Biochemist: The target is the Mth938-like domain-containing protein from a Candidatus Acetothermia bacterium.

Target sequence: MVSVKVSSYRFGSVRIDGKTYRHDVLLIGDEILHPWERREGHSLHPDDLTWLITREPKTLIVGTGAFGRLRVPEETKAWLTKQGIELIALPTKEAIVEYNRRVAAGERAACGLHLTC

Starting nanobody, numbered sequentially along the chain: QVQLQESGGGLVQAGGSLRLSCAASGTINSSTAVGWYRQAPGKERELVAGIAGDGSTYYADSVKSRFTISRDNAKNTVYLQMNSLKPEDTAVYYCAALYLDLGGESYWGQGTQVTVSS

Predicted starting complex, target first:
């Protein structure tokens, strides 16, 4: 599987594979869902992840925003565990660094990036 | 590499105002977001207000129209204007410079005490 890396991040935008995205994104391999719109802006629900789950990531890395405002409820954590998916939630800059590290190591990792708060 | 110094904390009566300053020793640029956080005894540190490199601002619901964050780029300083203070706002207030560059580091100040008496 060919996995693209995130090359840069600024508040409200991210650059991936030569393109700039100004809305939240889901990323796995070379596939990007943009815009990634959630049922609730700062709470992650299983419904927000259906596109991603069908692509069978081993690990989902969630960028929770520059200030960490996106929350992952316990319901969603439990649901991901049931799917066999490891969850890592970090402020978006750190999430990107972790995602890039894992895909460089050959892991089938995905990320969902909240680009603002 | 970057040092942050908070000032402006103190003791104030409920309903009063304080202005916190966060002075940075290094450059704050468009890749930097600055947040004011607070931590009351026995509680987790929480985001109070933030200002992004593009000037966008964000506030916790608990402080909405009462607090205002602003930035003076010439002085490398971020301010938190706190009006209509309540005893519930009592906490140590910290500023953090969040460098969003993938290779950058984020820095935290040592904190300034705000005490609001009833």
């Amino acid at each position: 599987m060919v996995s693209v890396k995130v090359s840069s991040y600024r508040f409200g935008s991210v650059r991936i594979d030569g393109k700039t995205y100004r809305h939240d994104v889901l990323l796995i391999g070379d596939e990007i869902l943009h815009p990634w719109e959630r049922r609730e802006g700062h709470s992650l629900h299983p419904d927000d992840l259906t596109w991603l789950i069908t692509r069978e990531p081993k690990t989902l890395i969630v960028g929770t925003g520059a200030f960490g405002r996106l929350r992952v409820p316990e319901e969603t954590k439990a649901w991901l565990t049931k799917q066999g998916i490891e969850l890592i939630a970090l402020p978006t800059k750190e999430a990107i660094v972790e995602y890039n590290r894992r895909v460089a190591a050959g892991e089938r990792a995905a990320c969902g990036l909240h680009l603002t708060c | 590499q970057v040092q942050l110094q908070e000032s402006g904390g103190g003791l104030v009566q409920a309903g009063g105002s304080l202005r916190l300053s966060c002075a940075a020793s290094g450059t704050i640029n468009s890749s930097t977001a600055v947040g004011w956080y607070r931590q009351a005894p026995g509680k987790e540190r929480e985001l109070v207000a933030g200002i992004a490199g593009d000037g966008s601002t964000y506030y916790a619901d608990s402080v909405k129209s009462r607090f205002t964050i602003s930035r003076d780029n010439a002085k490398n300083t971020v301010y938190l204007q706190m009006n209509s203070l309540k005893p519930e706002d009592t906490a140590v207030y910290y500023c953090a410079a969040l460098y969003l560059d993938l290779g950058g580091e984020s820095y935290w100040g040592q904190g300034t005490q705000v005490t609001v008496s009833s």

Structural biologist: Every structure and binding outcome here is computed rather than measured.

Biochemist: How would you classify the predicted effect of A52->S with L100->S: enhancing, neutral or detrimental?

Structural biologist: Strongly detrimental. In the starting binder, CDR2's A52 rests against target F11, and CDR3's L100 nestles among target Y9, F11 and A66. With both serines, no reliable complex emerges. Small polar side chains probably suit this hydrophobic patch poorly.

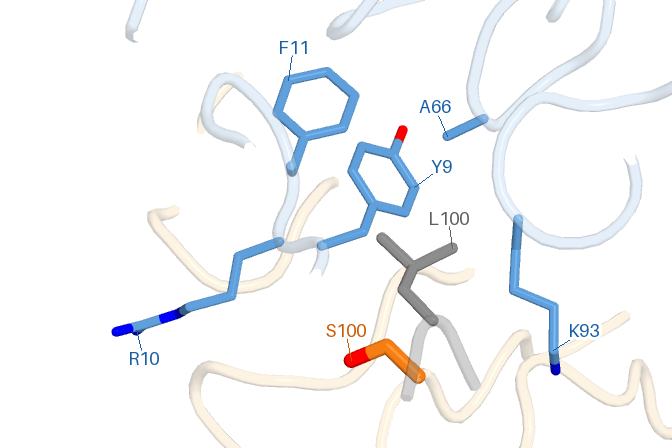
L100->S overlaid on the earlier pose near target Y9, F11 and A66, with the old side chain gray, the new one orange and target residues blue. Dashes in these pictures mark polar contacts in a single prediction; a bond that most other predictions lack is treated as absent in the text.

Biochemist: Is the A33->R, G50->S variant predicted to bind more strongly?

Structural biologist: No, far more weakly. CDR1's A33 lies against target F67, which CDR2's G50 only grazes, and the variant has no dependable placement. Added bulk and polarity may both be unwelcome beside that ring.

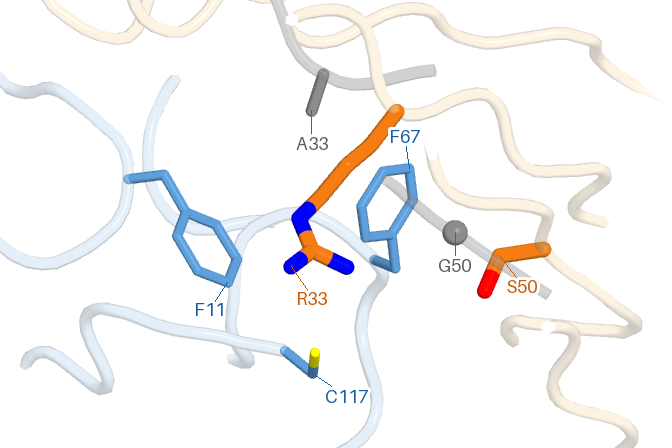
A33->R and G50->S near target F11, F67 and C117.

Biochemist: Rate Y58->F with L100->Y: helps, hurts or neutral?

Structural biologist: It hurts predicted binding. Position 58 in CDR2 keeps target C117 and adds F67, while Y100 keeps the leucine's partners and adds target R10. Contacts grow, so they don't explain the decline.

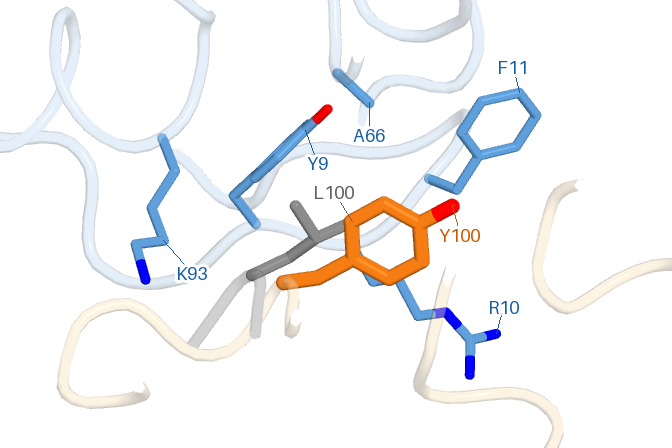
L100->Y among target Y9, R10, F11 and A66.

Biochemist: If S106->T were built, would it beat the best design so far?

Structural biologist: Probably not; it is predicted to fall far short. S106 in CDR3 has no consistent target partner, yet threonine leaves the binding mode uncertain. The contacts offer no explanation.

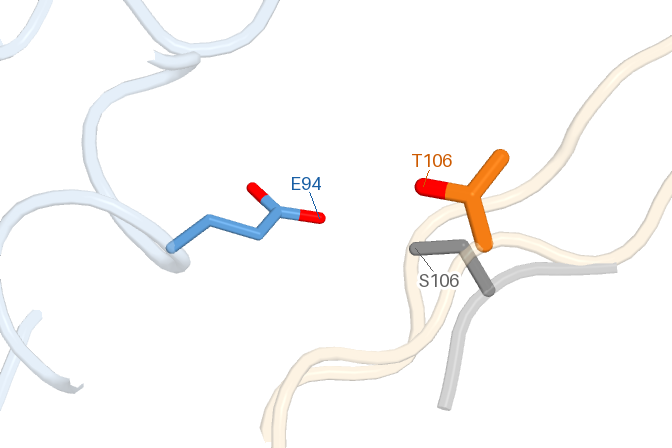
S106->T overlaid on the earlier pose, with target E94.

Biochemist: Would S30->D with A33->P tighten or loosen the grip?

Structural biologist: Tighten it, in the prediction. CDR1's S30 gives up its hydrogen bond to target R10, and the aspartate finds no lasting partner. P33 touches target F11 as well as F67. Elsewhere, binder Y58 gains target F67, and L100 gains R10. Proline's compact ring may fit these aromatics and steady CDR1, though neither mutation can take sole credit. Both carry forward in the best design so far.

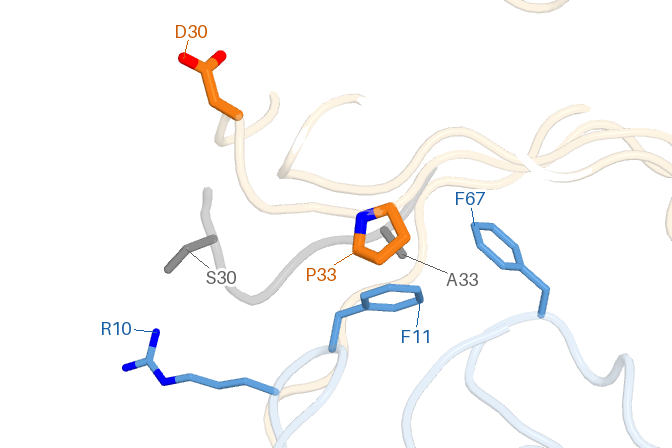
A33->P and S30->D near target R10, F11 and F67.

Biochemist: Does A52->W with G104->W gain or lose predicted affinity?

Structural biologist: It loses a great deal. A52 sits against target F11, and the backbone of CDR3's G104 hydrogen-bonds to K93 on a target helix. The variant doesn't dock convincingly, perhaps because one or both sites lack room for tryptophan.

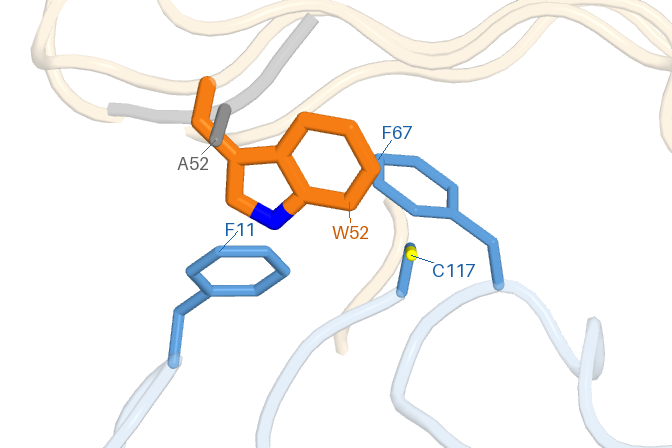
A52->W overlaid on the earlier pose near target F11, F67 and C117.

Biochemist: How would you classify L98->F with G104->W?

Structural biologist: Strongly detrimental to predicted binding. CDR3's L98 normally leans on target F67, with G104 bonded to K93, but no trustworthy arrangement remains. Crowding is plausible at either position.

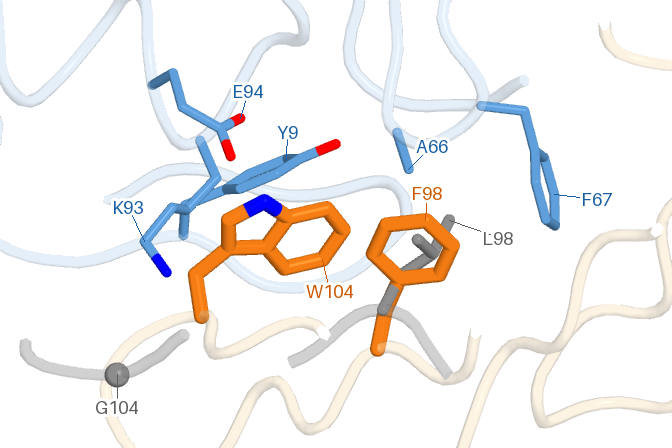
G104->W and L98->F overlaid on the earlier pose near target A66, F67 and K93.

Biochemist: Is I51->M predicted to bind more strongly?

Structural biologist: Yes, and it joins D30 and P33 in the best design so far. Isoleucine and methionine at this CDR2 position both just brush target F67, so contacts don't account for the gain. The more flexible side chain might help CDR2 settle.

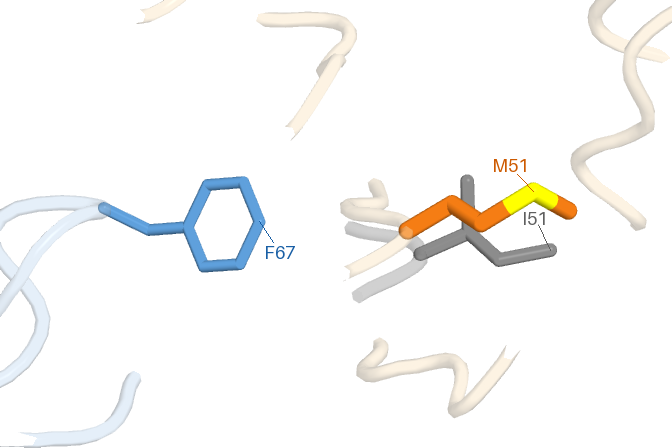
I51->M near target F67.

Biochemist: Does G104->L help or hurt?

Structural biologist: It hurts predicted binding badly. The leucine meets target A89 and L90, but the backbone bonds from binder positions 104 and 101 to target K93 disappear. So does the hydrogen bond from framework Y37 to target F67's backbone. Glycine may permit a loop shape that bulky residues cannot, which also fits the tryptophan rounds.

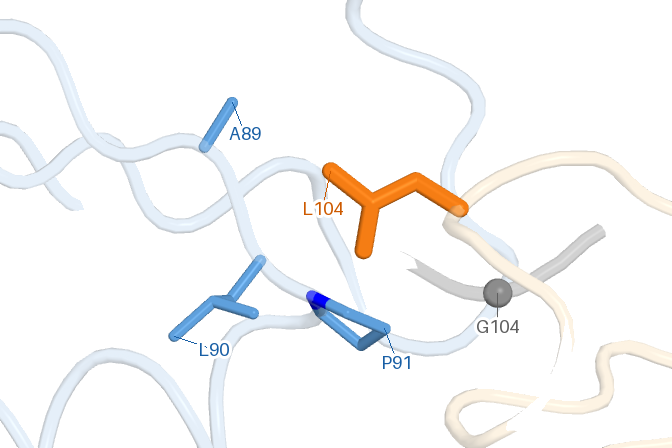
G104->L near target A89, L90 and P91, with the old binder overlaid on the new pose.

Biochemist: Would G35->V beat the best design so far?

Structural biologist: Probably not; the prediction is much worse. CDR1's G35 scarcely reaches target F67, whereas valine presses against it. That extra contact may intrude on space the ring needs.

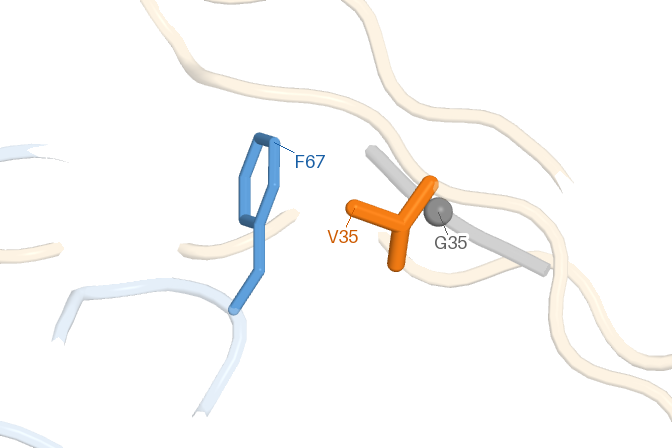
G35->V beside target F67.

Biochemist: Would P33->V with G35->W tighten or loosen the grip?

Structural biologist: Loosen it sharply, by prediction. P33 rests on target F67 with G35 at its edge, and the variant finds no credible fit. Given valine's result at 35, tryptophan there is suspect, leaving V33's own effect unclear.

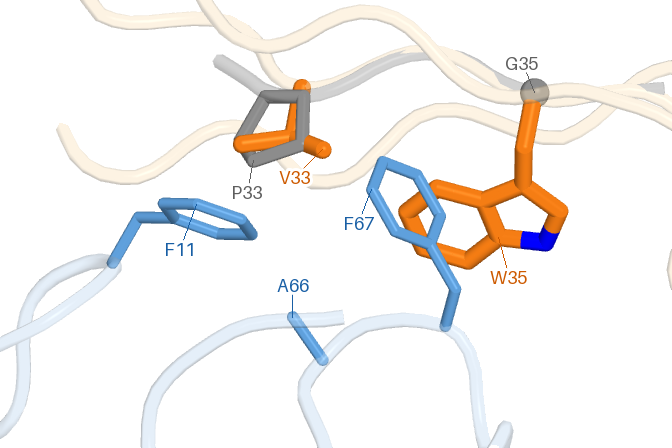
P33->V and G35->W overlaid on the earlier pose near target F11, A66 and F67.

Biochemist: Does L100->V gain or lose affinity?

Structural biologist: It loses much of its predicted affinity. Valine keeps target Y9 and R10 but misses F11 and A66. Binder Y58 also trades a contact with target F11 for R69. Valine is hydrophobic but apparently too short to fill this site.

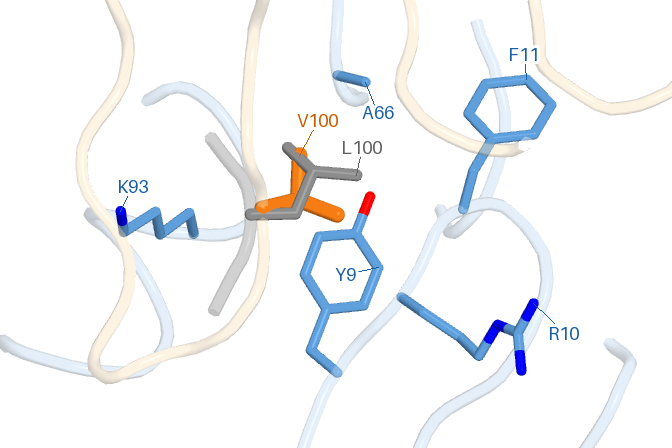
L100->V among target Y9, R10, F11 and A66.

Biochemist: Is L100->N enhancing, neutral or detrimental?

Structural biologist: Severely detrimental, as modelled. Leucine's packing with target Y9, R10, F11 and A66 gives way to an uncertain complex. Asparagine is similar in size but polar, suggesting that the site needs hydrophobicity as well as reach.

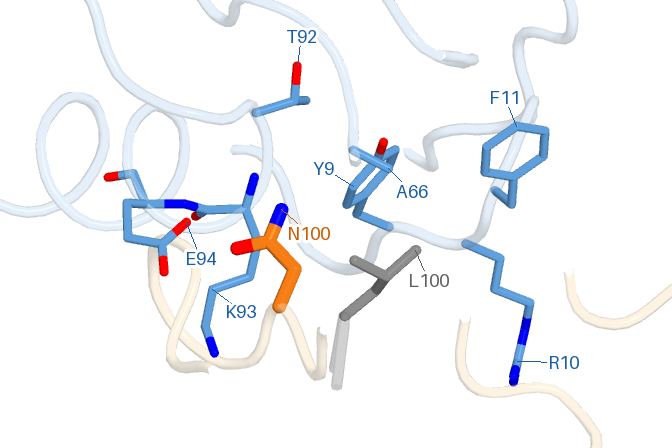
L100->N overlaid on the earlier pose near target Y9, R10, F11 and A66.

Biochemist: Is L98->W predicted to bind more strongly?

Structural biologist: No, much more weakly. Leucine fits against target F67, while tryptophan yields no reliable docking. Aromatic rings can stack well, but this space probably cannot take a larger residue, consistent with the phenylalanine round.

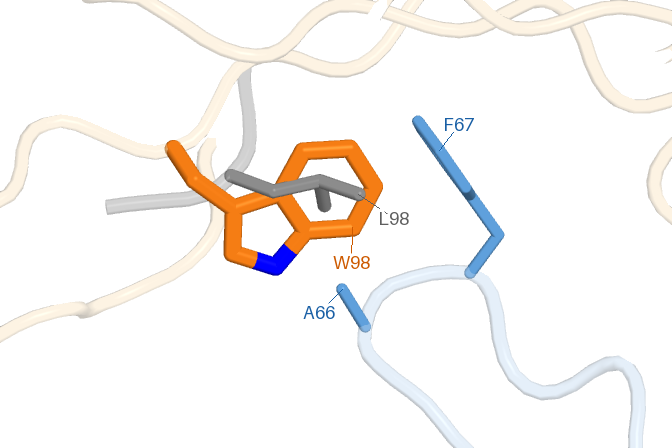
L98->W overlaid on the earlier pose beside target A66 and F67.

Biochemist: How do you rate D101->G with E105->A?

Structural biologist: It hurts predicted binding. In CDR3, position 101 keeps its backbone bond to target K93, and 105 still only skims that lysine. With contacts unchanged, the cause is uncertain. Removing negative charges near a lysine could matter, as could a floppier loop.

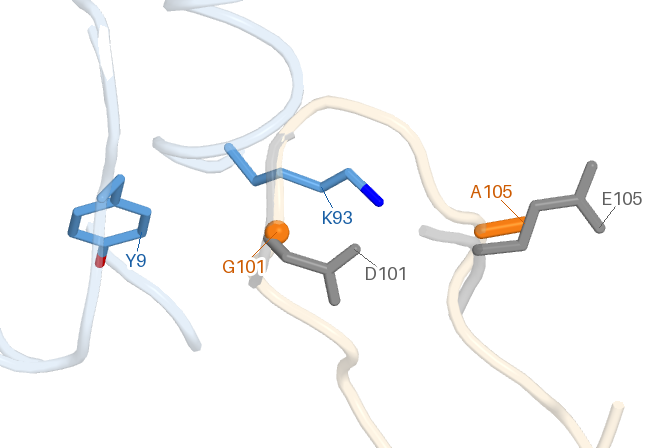
D101->G and E105->A near target Y9 and K93.

Biochemist: Would G35->A with L102->Y beat the best design so far?

Structural biologist: Probably not; it is expected to trail by a wide margin. A35 makes fuller contact with target F67, as valine does. CDR3's L102 lies against target strand residue S8 and helix residues I96 and V97, but tyrosine holds no stable contact. Lost hydrophobic packing, crowding at 35, or both could be responsible.

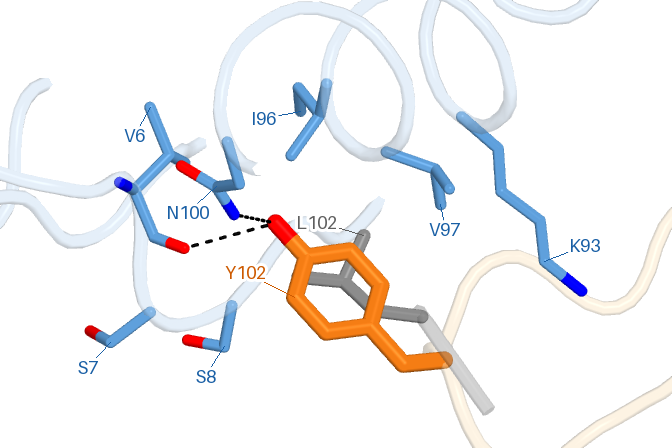
L102->Y near target S8, I96 and V97.

Biochemist: Would Y58->R with Y99->T tighten or loosen the grip?

Structural biologist: Loosen it greatly, according to the model. Y58 covers target F11, F67 and C117, and CDR3's Y99 hydrogen-bonds through its backbone to K93. The variant cannot be placed with confidence. Arginine may suit the nonpolar patch poorly, and threonine might reshape the loop.

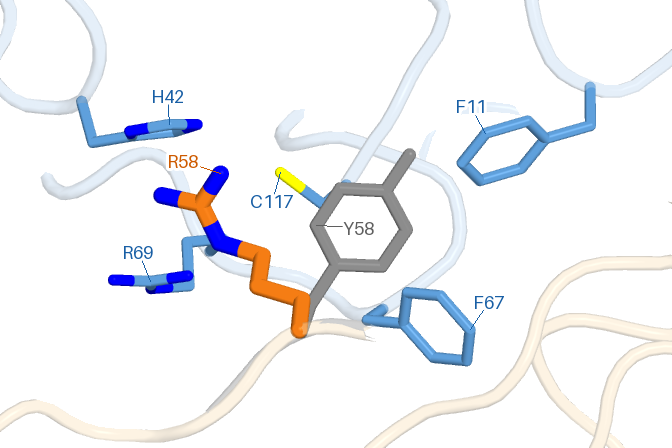
Y58->R overlaid on the earlier pose near target F11, F67, R69 and C117.

Biochemist: Does P33->F gain or lose affinity?

Structural biologist: It suffers a large predicted loss. Proline sits against target F67, while phenylalanine leaves no well-defined complex. The site probably needs something compact, which would also fit the arginine round.

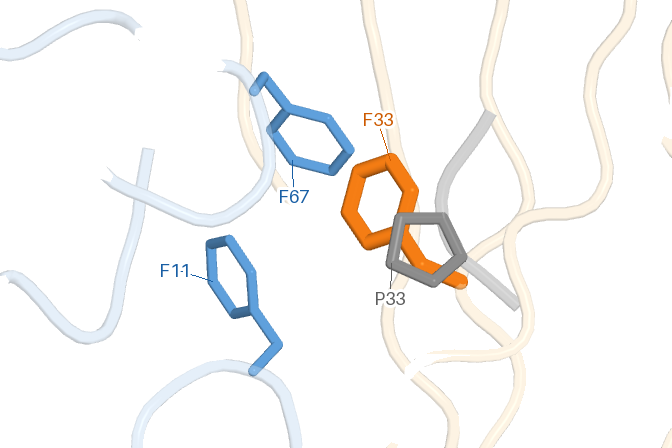
P33->F near target F11 and F67.

Biochemist: Which design is best overall?

Structural biologist: The one carrying S30->D, A33->P and I51->M, which is predicted to bind far better than the starting nanobody.

Its sequence: QVQLQESGGGLVQAGGSLRLSCAASGTINDSTPVGWYRQAPGKERELVAGMAGDGSTYYADSVKSRFTISRDNAKNTVYLQMNSLKPEDTAVYYCAALYLDLGGESYWGQGTQVTVSS

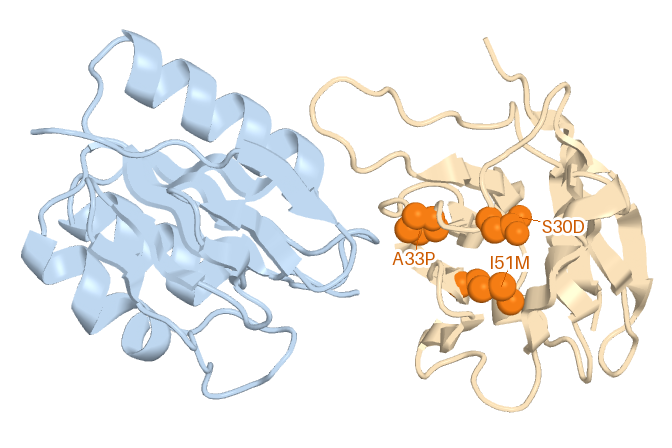
The final complex, with the target pale blue, the binder pale orange and side chains that differ from the start as orange spheres.

Biochemist: What does this target want from a binder?

Structural biologist: The predictions favor a close hydrophobic fit around target F67 and F11. Binder P33, L47, Y58 and L98 surround F67, Y37 hydrogen-bonds to its backbone, and A52 and Y58 meet F11. Methionine is preferred to isoleucine at nearby position 51.

In CDR3, they favor leucine at 100, against target Y9, R10, F11 and A66, and retaining L102 against S8, I96 and V97. The backbones of binder Y99, D101 and G104 hold target K93, and the acidic residues at 101 and 105 seem worth keeping.

They argue against replacing glycine at 35 or 104, adding large rings at 33 or 98, or making 100 shorter or polar. Even threonine for S106 fares badly, and extra contacts alone do not ensure better predicted binding.